The binder covers a helical stretch of a TolC family protein from Pseudomonadota. This surface mixes methionines, leucines and other nonpolar side chains with tyrosines and glutamines, and the binder, an 80-residue miniprotein, lays two helices against it. All structures and binding effects described here come from computation, and none has been measured in a laboratory.

Target sequence: MIAKLLAVDLAPQEAQAKAAIQIAALDTHRLQVSTDVWTQHASLKMETENLSHTTQLVQQSMKSLEIMQGRYLAGVGSMTDVLNAMSAYASAQEQHIEVTRSWQVNRLSLAGSLGRLGFWDLGDE

Starting design: DAEEILRALRELLKFMSKFIKALEKKAEEKEREIEEAEGTDPDAAEYLKKELEEVKANLKTLKKQYNKVKKFYEEIEEEM

Here is the predicted structure of the unmutated complex.
């Protein structure tokens, strides 16, 4: 695709220079398929569905965390269940943040950072 | 970007803080139950003391994790 475009439009040196600059500036573009409209449309639809799914996952994991905390306080649950629910809630938030930032290189991630901090280091109970 | 991460961390810290406070109340209630039982039912008092030790151990663990999350929150906030 790109080679075919370059072969067609080799006449103006300004157009080649602009293409070279754009190629050099592609350090943040996750969609490396050059100008494929149907790929962009499918990707946008998938991102919209993922956004809805991760929003619901955050809400469901938050409710589960509240339930596990209540169960522990009532003497019918374990601290392991509470910590697992906290980890699931943090993971759900990370997924939501990642979906929201799907077009960018994400250098700061909540769940990844919490994992590095040992928040859900489950062997520690 | 950073603001969304900080918001998520604040919500997690809020849930952890509320739970820590509830466990502290549970520990205080257990201490009073132990005092009442020591004079009347020593076996019940011993069982309650074991439960209190478990709650205190879980509090220590949860407070340690709370401080780790809070420190991470402050590091991100400082970079903004």
């Amino acid at each position: 695709m790109i080679a075919k475009l370059l072969a067609v439009d080799l006449a103006p040196q300004e157009a080649q220079a602009k293409a070279a600059i754009q190629i050099a500036a592609l350090d943040t573009h996750r969609l490396q398929v050059s100008t494929d409209v149907w790929t962009q449309h499918a990707s946008l639809k998938m991102e919209t569905e993922n956004l809805s799914h991760t929003t619901q996952l955050v809400q469901q994991s938050m409710k589960s965390l509240e339930i596990m905390q209540g169960r522990y306080l009532a003497g019918v649950g374990s601290m392991t269940d509470v910590l697992n629910a906290m980890s699931a809630y943090a993971s759900a938030q990370e997924q939501h943040i990642e979906v929201t930032r799907s077009w960018q290189v994400n250098r700061l991630s909540l769940a990844g950072s919490l994992g590095r901090l040992g928040f859900w280091d489950l062997g520690d109970e | 970007d950073a603001e969304e991460i900080l918001r998520a961390l604040r919500e997690l810290l809020k849930f952890m803080s509320k739970f820590i406070k509830a466990l502290e109340k549970k520990a205080e209630e257990k201490e009073r139950e132990i005092e009442e039982a020591e004079g009347t039912d020593p076996d019940a008092a011993e069982y309650l003391k074991k439960e209190l030790e478990e709650v205190k151990a879980n509090l220590k663990t949860l407070k340690k994790q709370y401080n780790k999350v809070k420190k991470f929150y402050e590091e991100i906030e400082e970079e903004m």

The binder's first helix runs from target R101 and I97, past Q93, Y89 and M86, to a patch around Y72, L73 and M79. Its second helix adds contacts with target Y72, M79 and M86. Each candidate carries substitutions in the binder and is compared with the running best, initially the starting design.

The first candidate combines D1G and L62F. Binder D1 forms a salt bridge with target R101, while L62, on the second helix, rests against target M86. Predicted affinity is essentially unchanged, and neither substitution is kept. The glycine makes no lasting contact, and the phenylalanine spreads across target M79, L83 and M86. Extra packing may offset the lost salt bridge, or both changes may matter little.

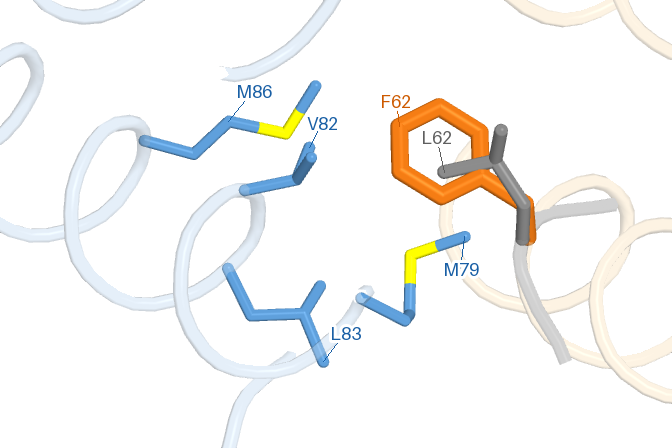
L62F beside target M79, V82, L83 and M86, with the old side chain in gray, the new one in orange and target residues in blue. The close-ups each come from a single predicted structure, whose polar contacts are dashed; only those that persist from model to model count as bonds in the text.

A8L enlarges an alanine on the first helix that lies against target Q93. The candidate ranks lower. It cannot be placed reliably on the target, so the leucine's contacts are unknown. An alanine close enough to touch its partner may leave little room for anything larger.

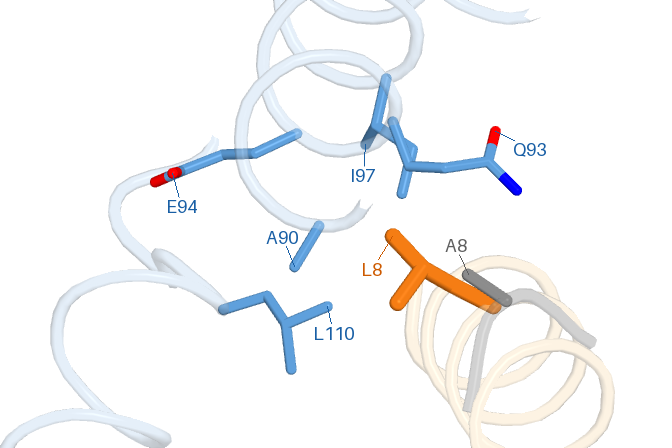
A8L with target A90, Q93, E94 and I97.

A8H puts a polar ring at that same position opposite target Q93, and M16Y accompanies it, replacing a methionine that packs against target M86. Computed binding goes down, and the binder's placement is again uncertain. Both substitutions bring rigid rings into existing contacts, so crowding is plausible, though neither can be singled out.

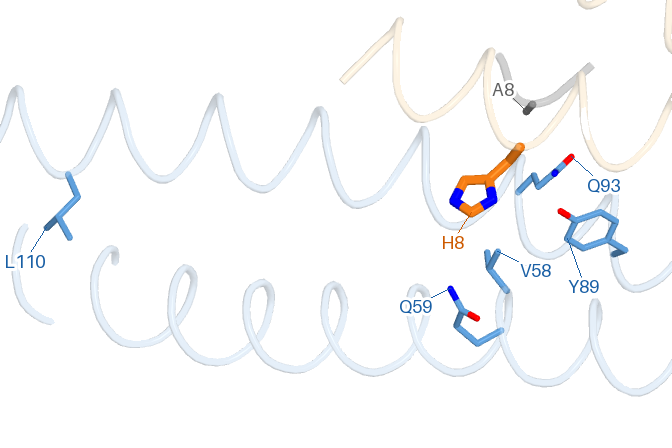
A8H with target Q59, Y89 and Q93.

The next candidate pairs I5N with Q65S. Binder I5 sits against target I97, whereas Q65, on the second helix, has no lasting partner on the target. The result is a large predicted loss, with no dependable bound structure. Asparagine is a poor match for a nonpolar neighbor, and both new residues favor helices less than those they replace. Either change could contribute.

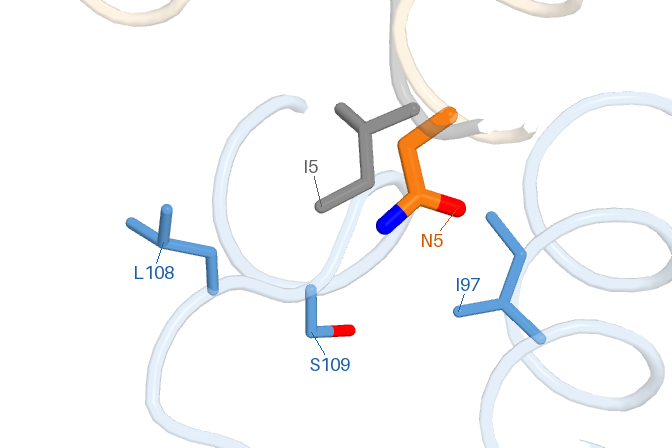
I5N, overlaid on the earlier design's pose, with target I97, L108 and S109.

L12F places an aromatic ring on the first helix where leucine touches target Y89. The candidate ranks about level with the running best and is set aside. The phenylalanine reaches target M86 as well as Y89, so the position appears to have room for a ring, although the wider contact brings no evident advantage.

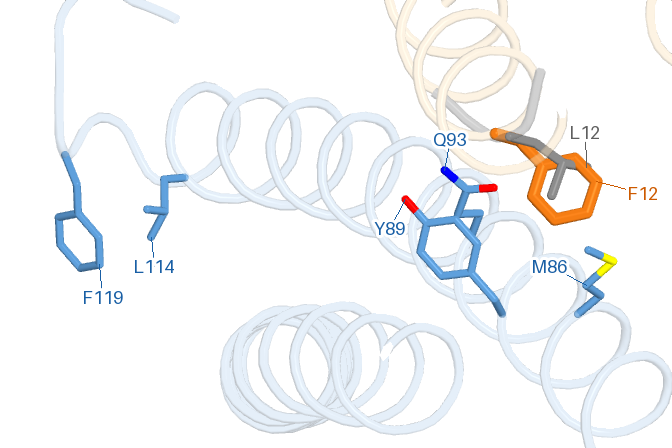
L12F with target M86, Y89 and Q93.

E4D shortens a glutamate that only grazes target I97, and Q65F puts a ring at a binder position with no regular target contact. Predicted affinity decreases, and the binding geometry is left in doubt. The original contacts offer little explanation. Aspartate's weaker helix preference or an exposed phenylalanine might be responsible.

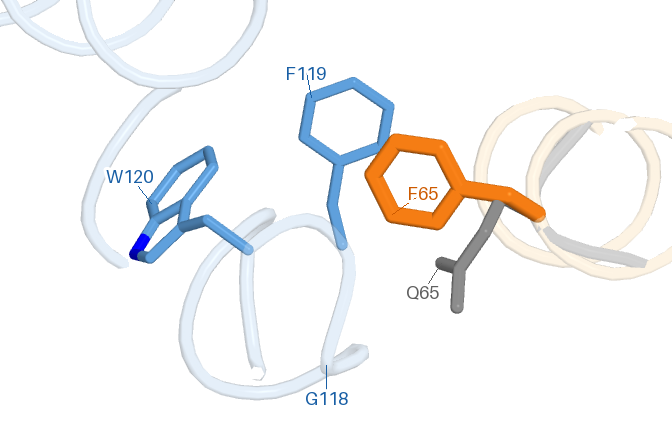
Q65F, overlaid on the earlier design's pose, with target G118, F119 and W120.

F19N changes a first-helix phenylalanine that nestles among target Q69, Y72, L73, M79 and V82. This candidate ranks lower and has no trustworthy placement. A small, polar asparagine cannot cover the same surface as a phenyl ring, and it probably leaves this largely hydrophobic pocket underfilled.

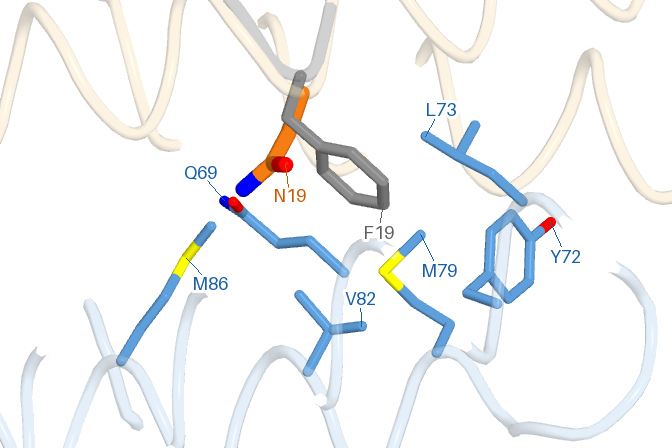
F19N, overlaid on the earlier design's pose, with target Q69, Y72, L73, M79 and V82.

K68M removes a positive charge from the second helix, at a lysine that makes no persistent contact with the target. Computed binding goes down, and the prediction fails to settle on a convincing complex. Interface contacts do not account for this result, which shows that a substitution outside them can still affect the ranking.

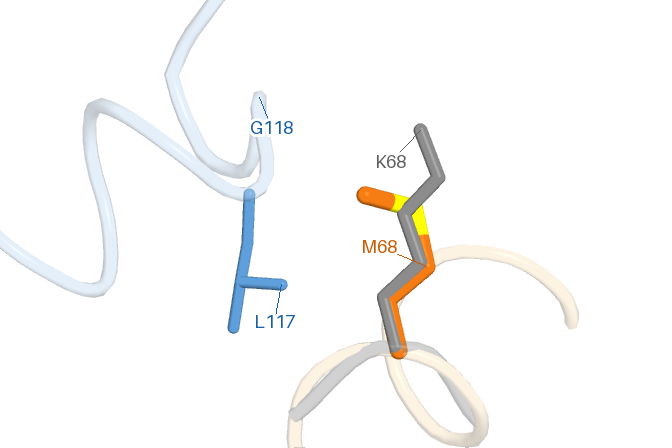
K68M, overlaid on the earlier design's pose, with target L117 and G118.

A8I returns to the alanine facing target Q93, this time with a side chain that branches next to the backbone. Predicted affinity decreases sharply, and no reliable arrangement emerges. Every larger residue tried here has come with a loss, which suggests a tight space. Isoleucine's early branch may be especially hard to accommodate.

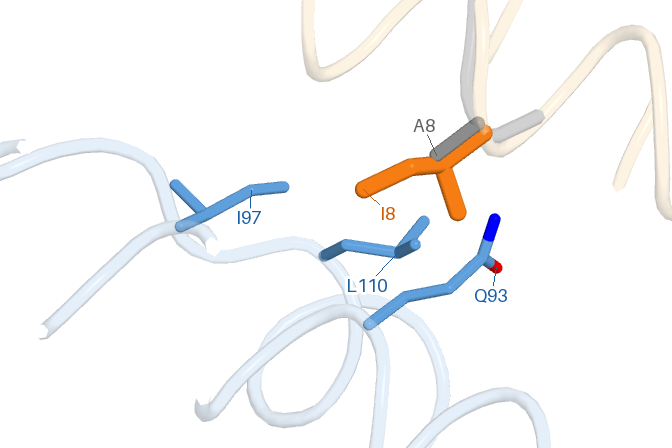
A8I, overlaid on the earlier design's pose, with target Q93, I97 and L110.

E4F and N58M make two polar positions hydrophobic. Binder E4 brushes target I97, while N58, on the second helix, hydrogen-bonds to target Y72 and leans on M79. The candidate ranks far lower, and its contacts cannot be read with confidence. Methionine is a poor substitute for a hydrogen-bonding amide, a likely cost, but the phenylalanine may share the blame.

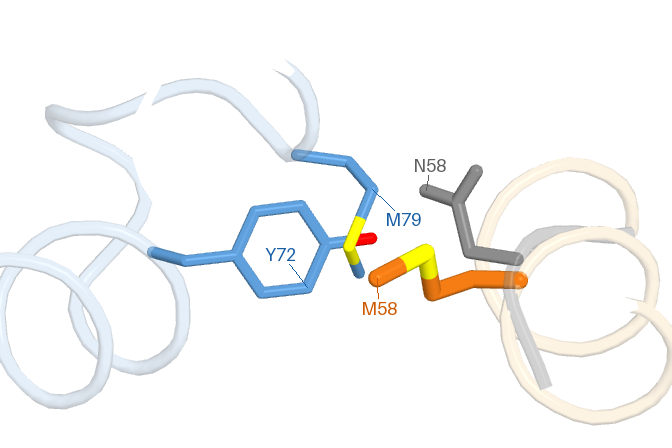
N58M, overlaid on the earlier design's pose, with target Y72 and M79.

N58Q retains the amide that bonds to target Y72, next to M79, and extends its reach by one methylene group. Computed binding goes down steeply, leaving the binder without a well-defined position. Since the chemical group is the same, geometry is the likely cause: the longer side chain may overshoot the tyrosine or crowd its surroundings.

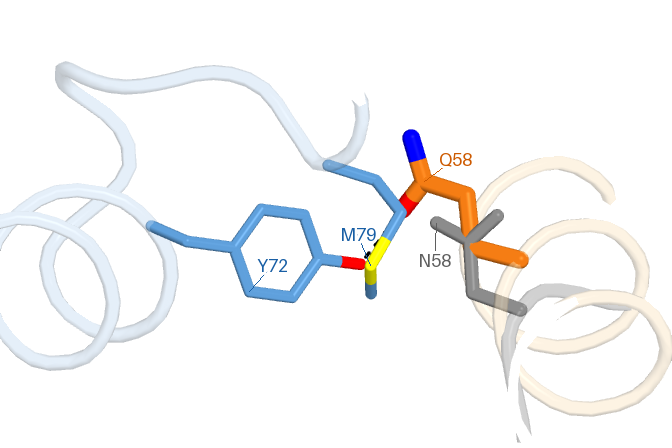
N58Q with target Y72 and M79.

F19A trims the ring lying among target Q69, Y72, L73, M79 and V82 to a methyl group, and comes together with K68M, at the binder lysine outside the interface. There is a large predicted loss and no credible bound structure. K68M alone costs less, so F19A probably adds to the damage. Like asparagine, alanine would leave much of the pocket empty.

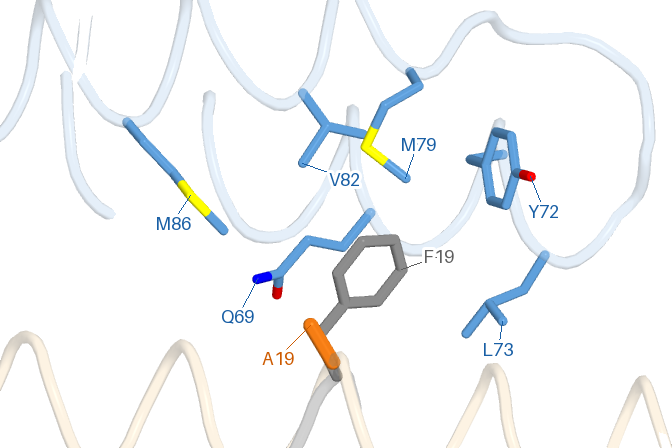
F19A, overlaid on the earlier design's pose, with target Q69, Y72, L73, M79 and V82.

F15I and L23I introduce two isoleucines into the first helix. Binder F15 spans target M62, L65, E66 and Y89, and L23 lies against target Y72. Predicted affinity increases greatly, and this candidate becomes the running best, carrying both substitutions forward. I15 touches target M62 and Y89 but no longer L65 or E66, while I23 stays against Y72. The contacts alone do not explain the gain. A more compact residue at 15 may let the helix seat better, or the new shape at 23 may suit the tyrosine, and the two effects cannot be separated.

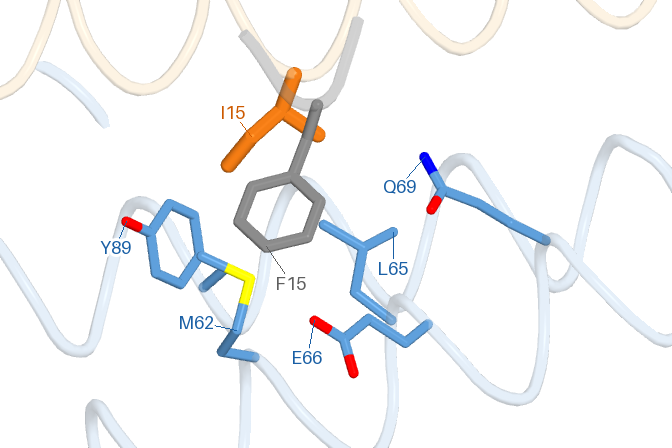
F15I with target M62, L65, E66, Q69 and Y89.

On this new background, M16W exchanges the methionine touching target M86 for tryptophan. The candidate ranks lower. The tryptophan still meets M86, but the binder shifts on the target. A flexible methionine can mold itself to its neighbor, whereas a broad, rigid ring probably forces the helix to move. The earlier loss in the candidate containing M16Y is consistent with this reading.

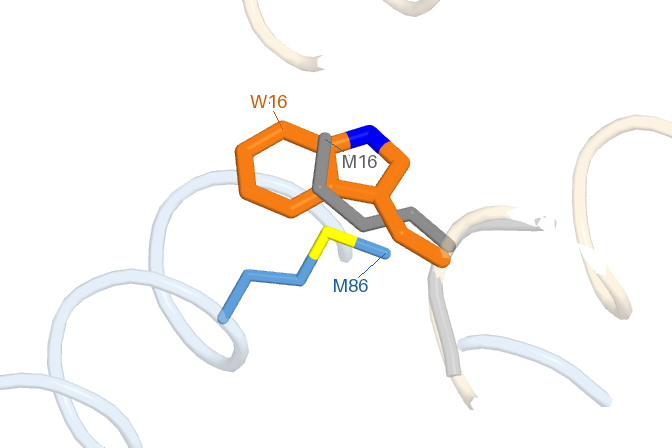
M16W with target M86.

N58D turns an amide into a carboxylate of nearly the same size, at the asparagine that hydrogen-bonds to target Y72 and now packs against both Y72 and M79. Computed binding goes up, and the substitution joins the running best. Aspartate preserves all these contacts. Its charged oxygens may accept a stronger hydrogen bond from the tyrosine hydroxyl, while keeping the short reach that glutamine and methionine lack.

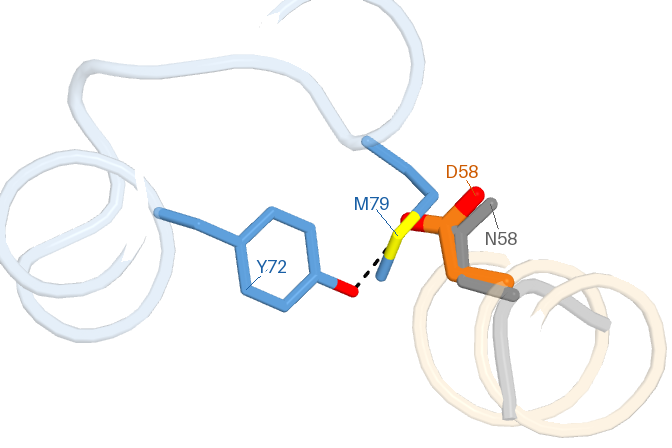
N58D with target Y72 and M79.

V55I adds a carbon to a second-helix valine that lies at the fringe of target Y72. Predicted affinity holds about steady, so valine stays. The isoleucine also only skims the tyrosine, and its extra bulk apparently buries little new surface.

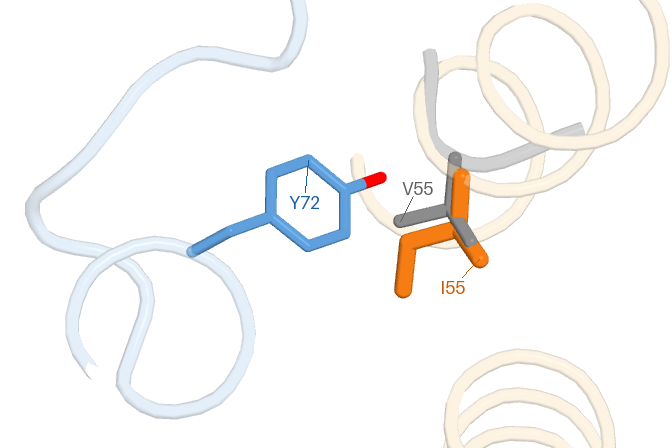
V55I with target Y72.

L12Q makes a polar residue of a leucine that, in the running best, only lightly touches target Y89 and A90. There is no clear predicted gain or loss, and leucine is retained. The glutamine packs against both residues and forms a hydrogen bond with target Q93. Such a bond may do little more than repay the cost of giving up bonds to water.

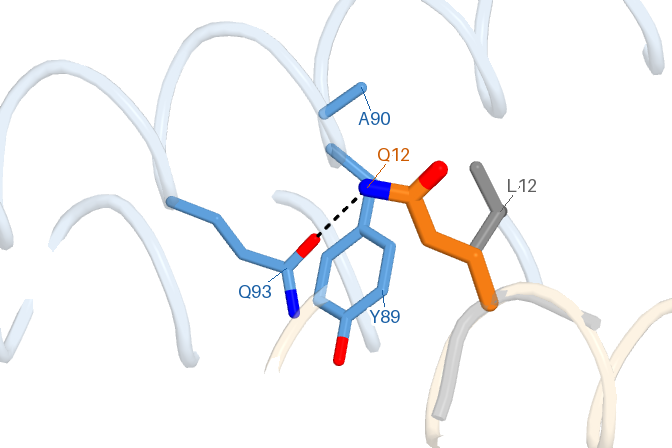
L12Q with target Y89, A90 and Q93.

D58L replaces the aspartate that bonds to target Y72 and packs against Y72 and M79 with a nonpolar residue of similar shape. The candidate ranks much lower, and its location on the target becomes uncertain. Leucine has about the same reach but cannot form the hydrogen bond. Together with the other variants here, this suggests that the position needs both a short side chain and a polar tip.

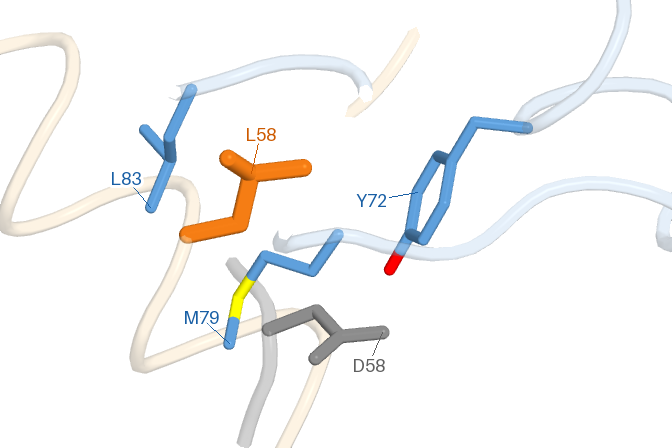
D58L with target Y72, M79 and L83.

L12Q, at the leucine that grazes target Y89 and A90, is now combined with E74D, which shortens a second-helix glutamate lacking any regular target contact. Computed binding barely moves, and neither substitution is adopted. Q12 again packs against target Y89 and A90 and bonds to Q93, while D74 remains out of contact. Since L12Q alone is also neutral, E74D seems to have little effect.

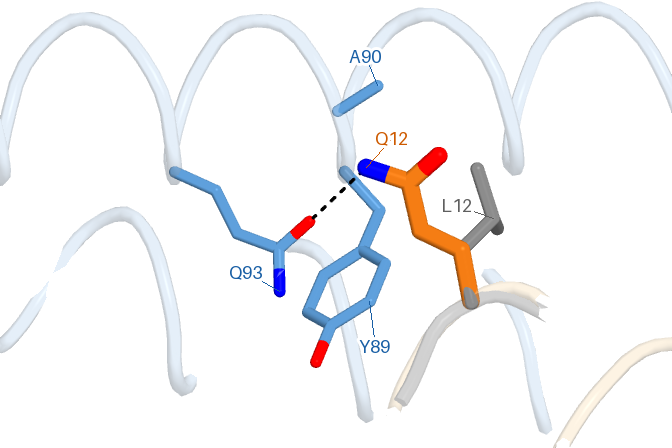
L12Q with target Y89, A90 and Q93.

The best design overall carries F15I, L23I and N58D. It ranks far higher than the starting design, and its interface is predicted with confidence.

Final design: DAEEILRALRELLKIMSKFIKAIEKKAEEKEREIEEAEGTDPDAAEYLKKELEEVKADLKTLKKQYNKVKKFYEEIEEEM

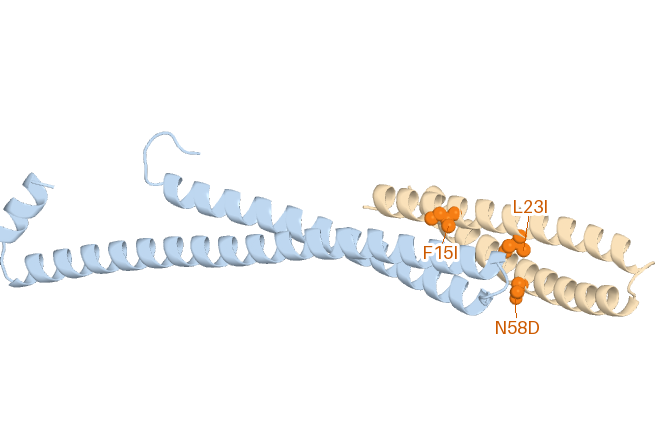
The whole final complex, with the target in pale blue, the binder in pale orange and the side chains that differ from the start as orange spheres.

The predictions favor a binder that fits closely around target Y72, L73 and M79. A large hydrophobic residue at binder position 19, here phenylalanine, fills the pocket these residues form with Q69 and V82. Beside it, binder I23 packs against target Y72, A22 meets L73, and K26 hydrogen-bonds to the L73 backbone. Binder position 58 calls for a short hydrogen-bonding partner for target Y72, with aspartate preferred to asparagine.

Further along the surface, the predictions favor moderately sized nonpolar residues: binder I15 against target M62 and Y89, a choice supported only jointly with I23, flexible M16 against target M86, and L62 against target M79 and M86. Binder position 8 does best as a small alanine facing target Q93. Binder E11 supplies hydrogen bonds to target Y89 and Q93, and E4 rests on I97, though neither has been varied alone. Binder positions 12 and 55 tolerate the alternatives tried without a predicted gain.

The changes to avoid, on these predictions, are added bulk at binder position 8, large rings at 16, small side chains at 19, a longer or nonpolar residue at 58, and methionine in place of K68. Additional contacts do not in themselves raise computed binding on this surface, which appears to reward side chains of the right size and reach.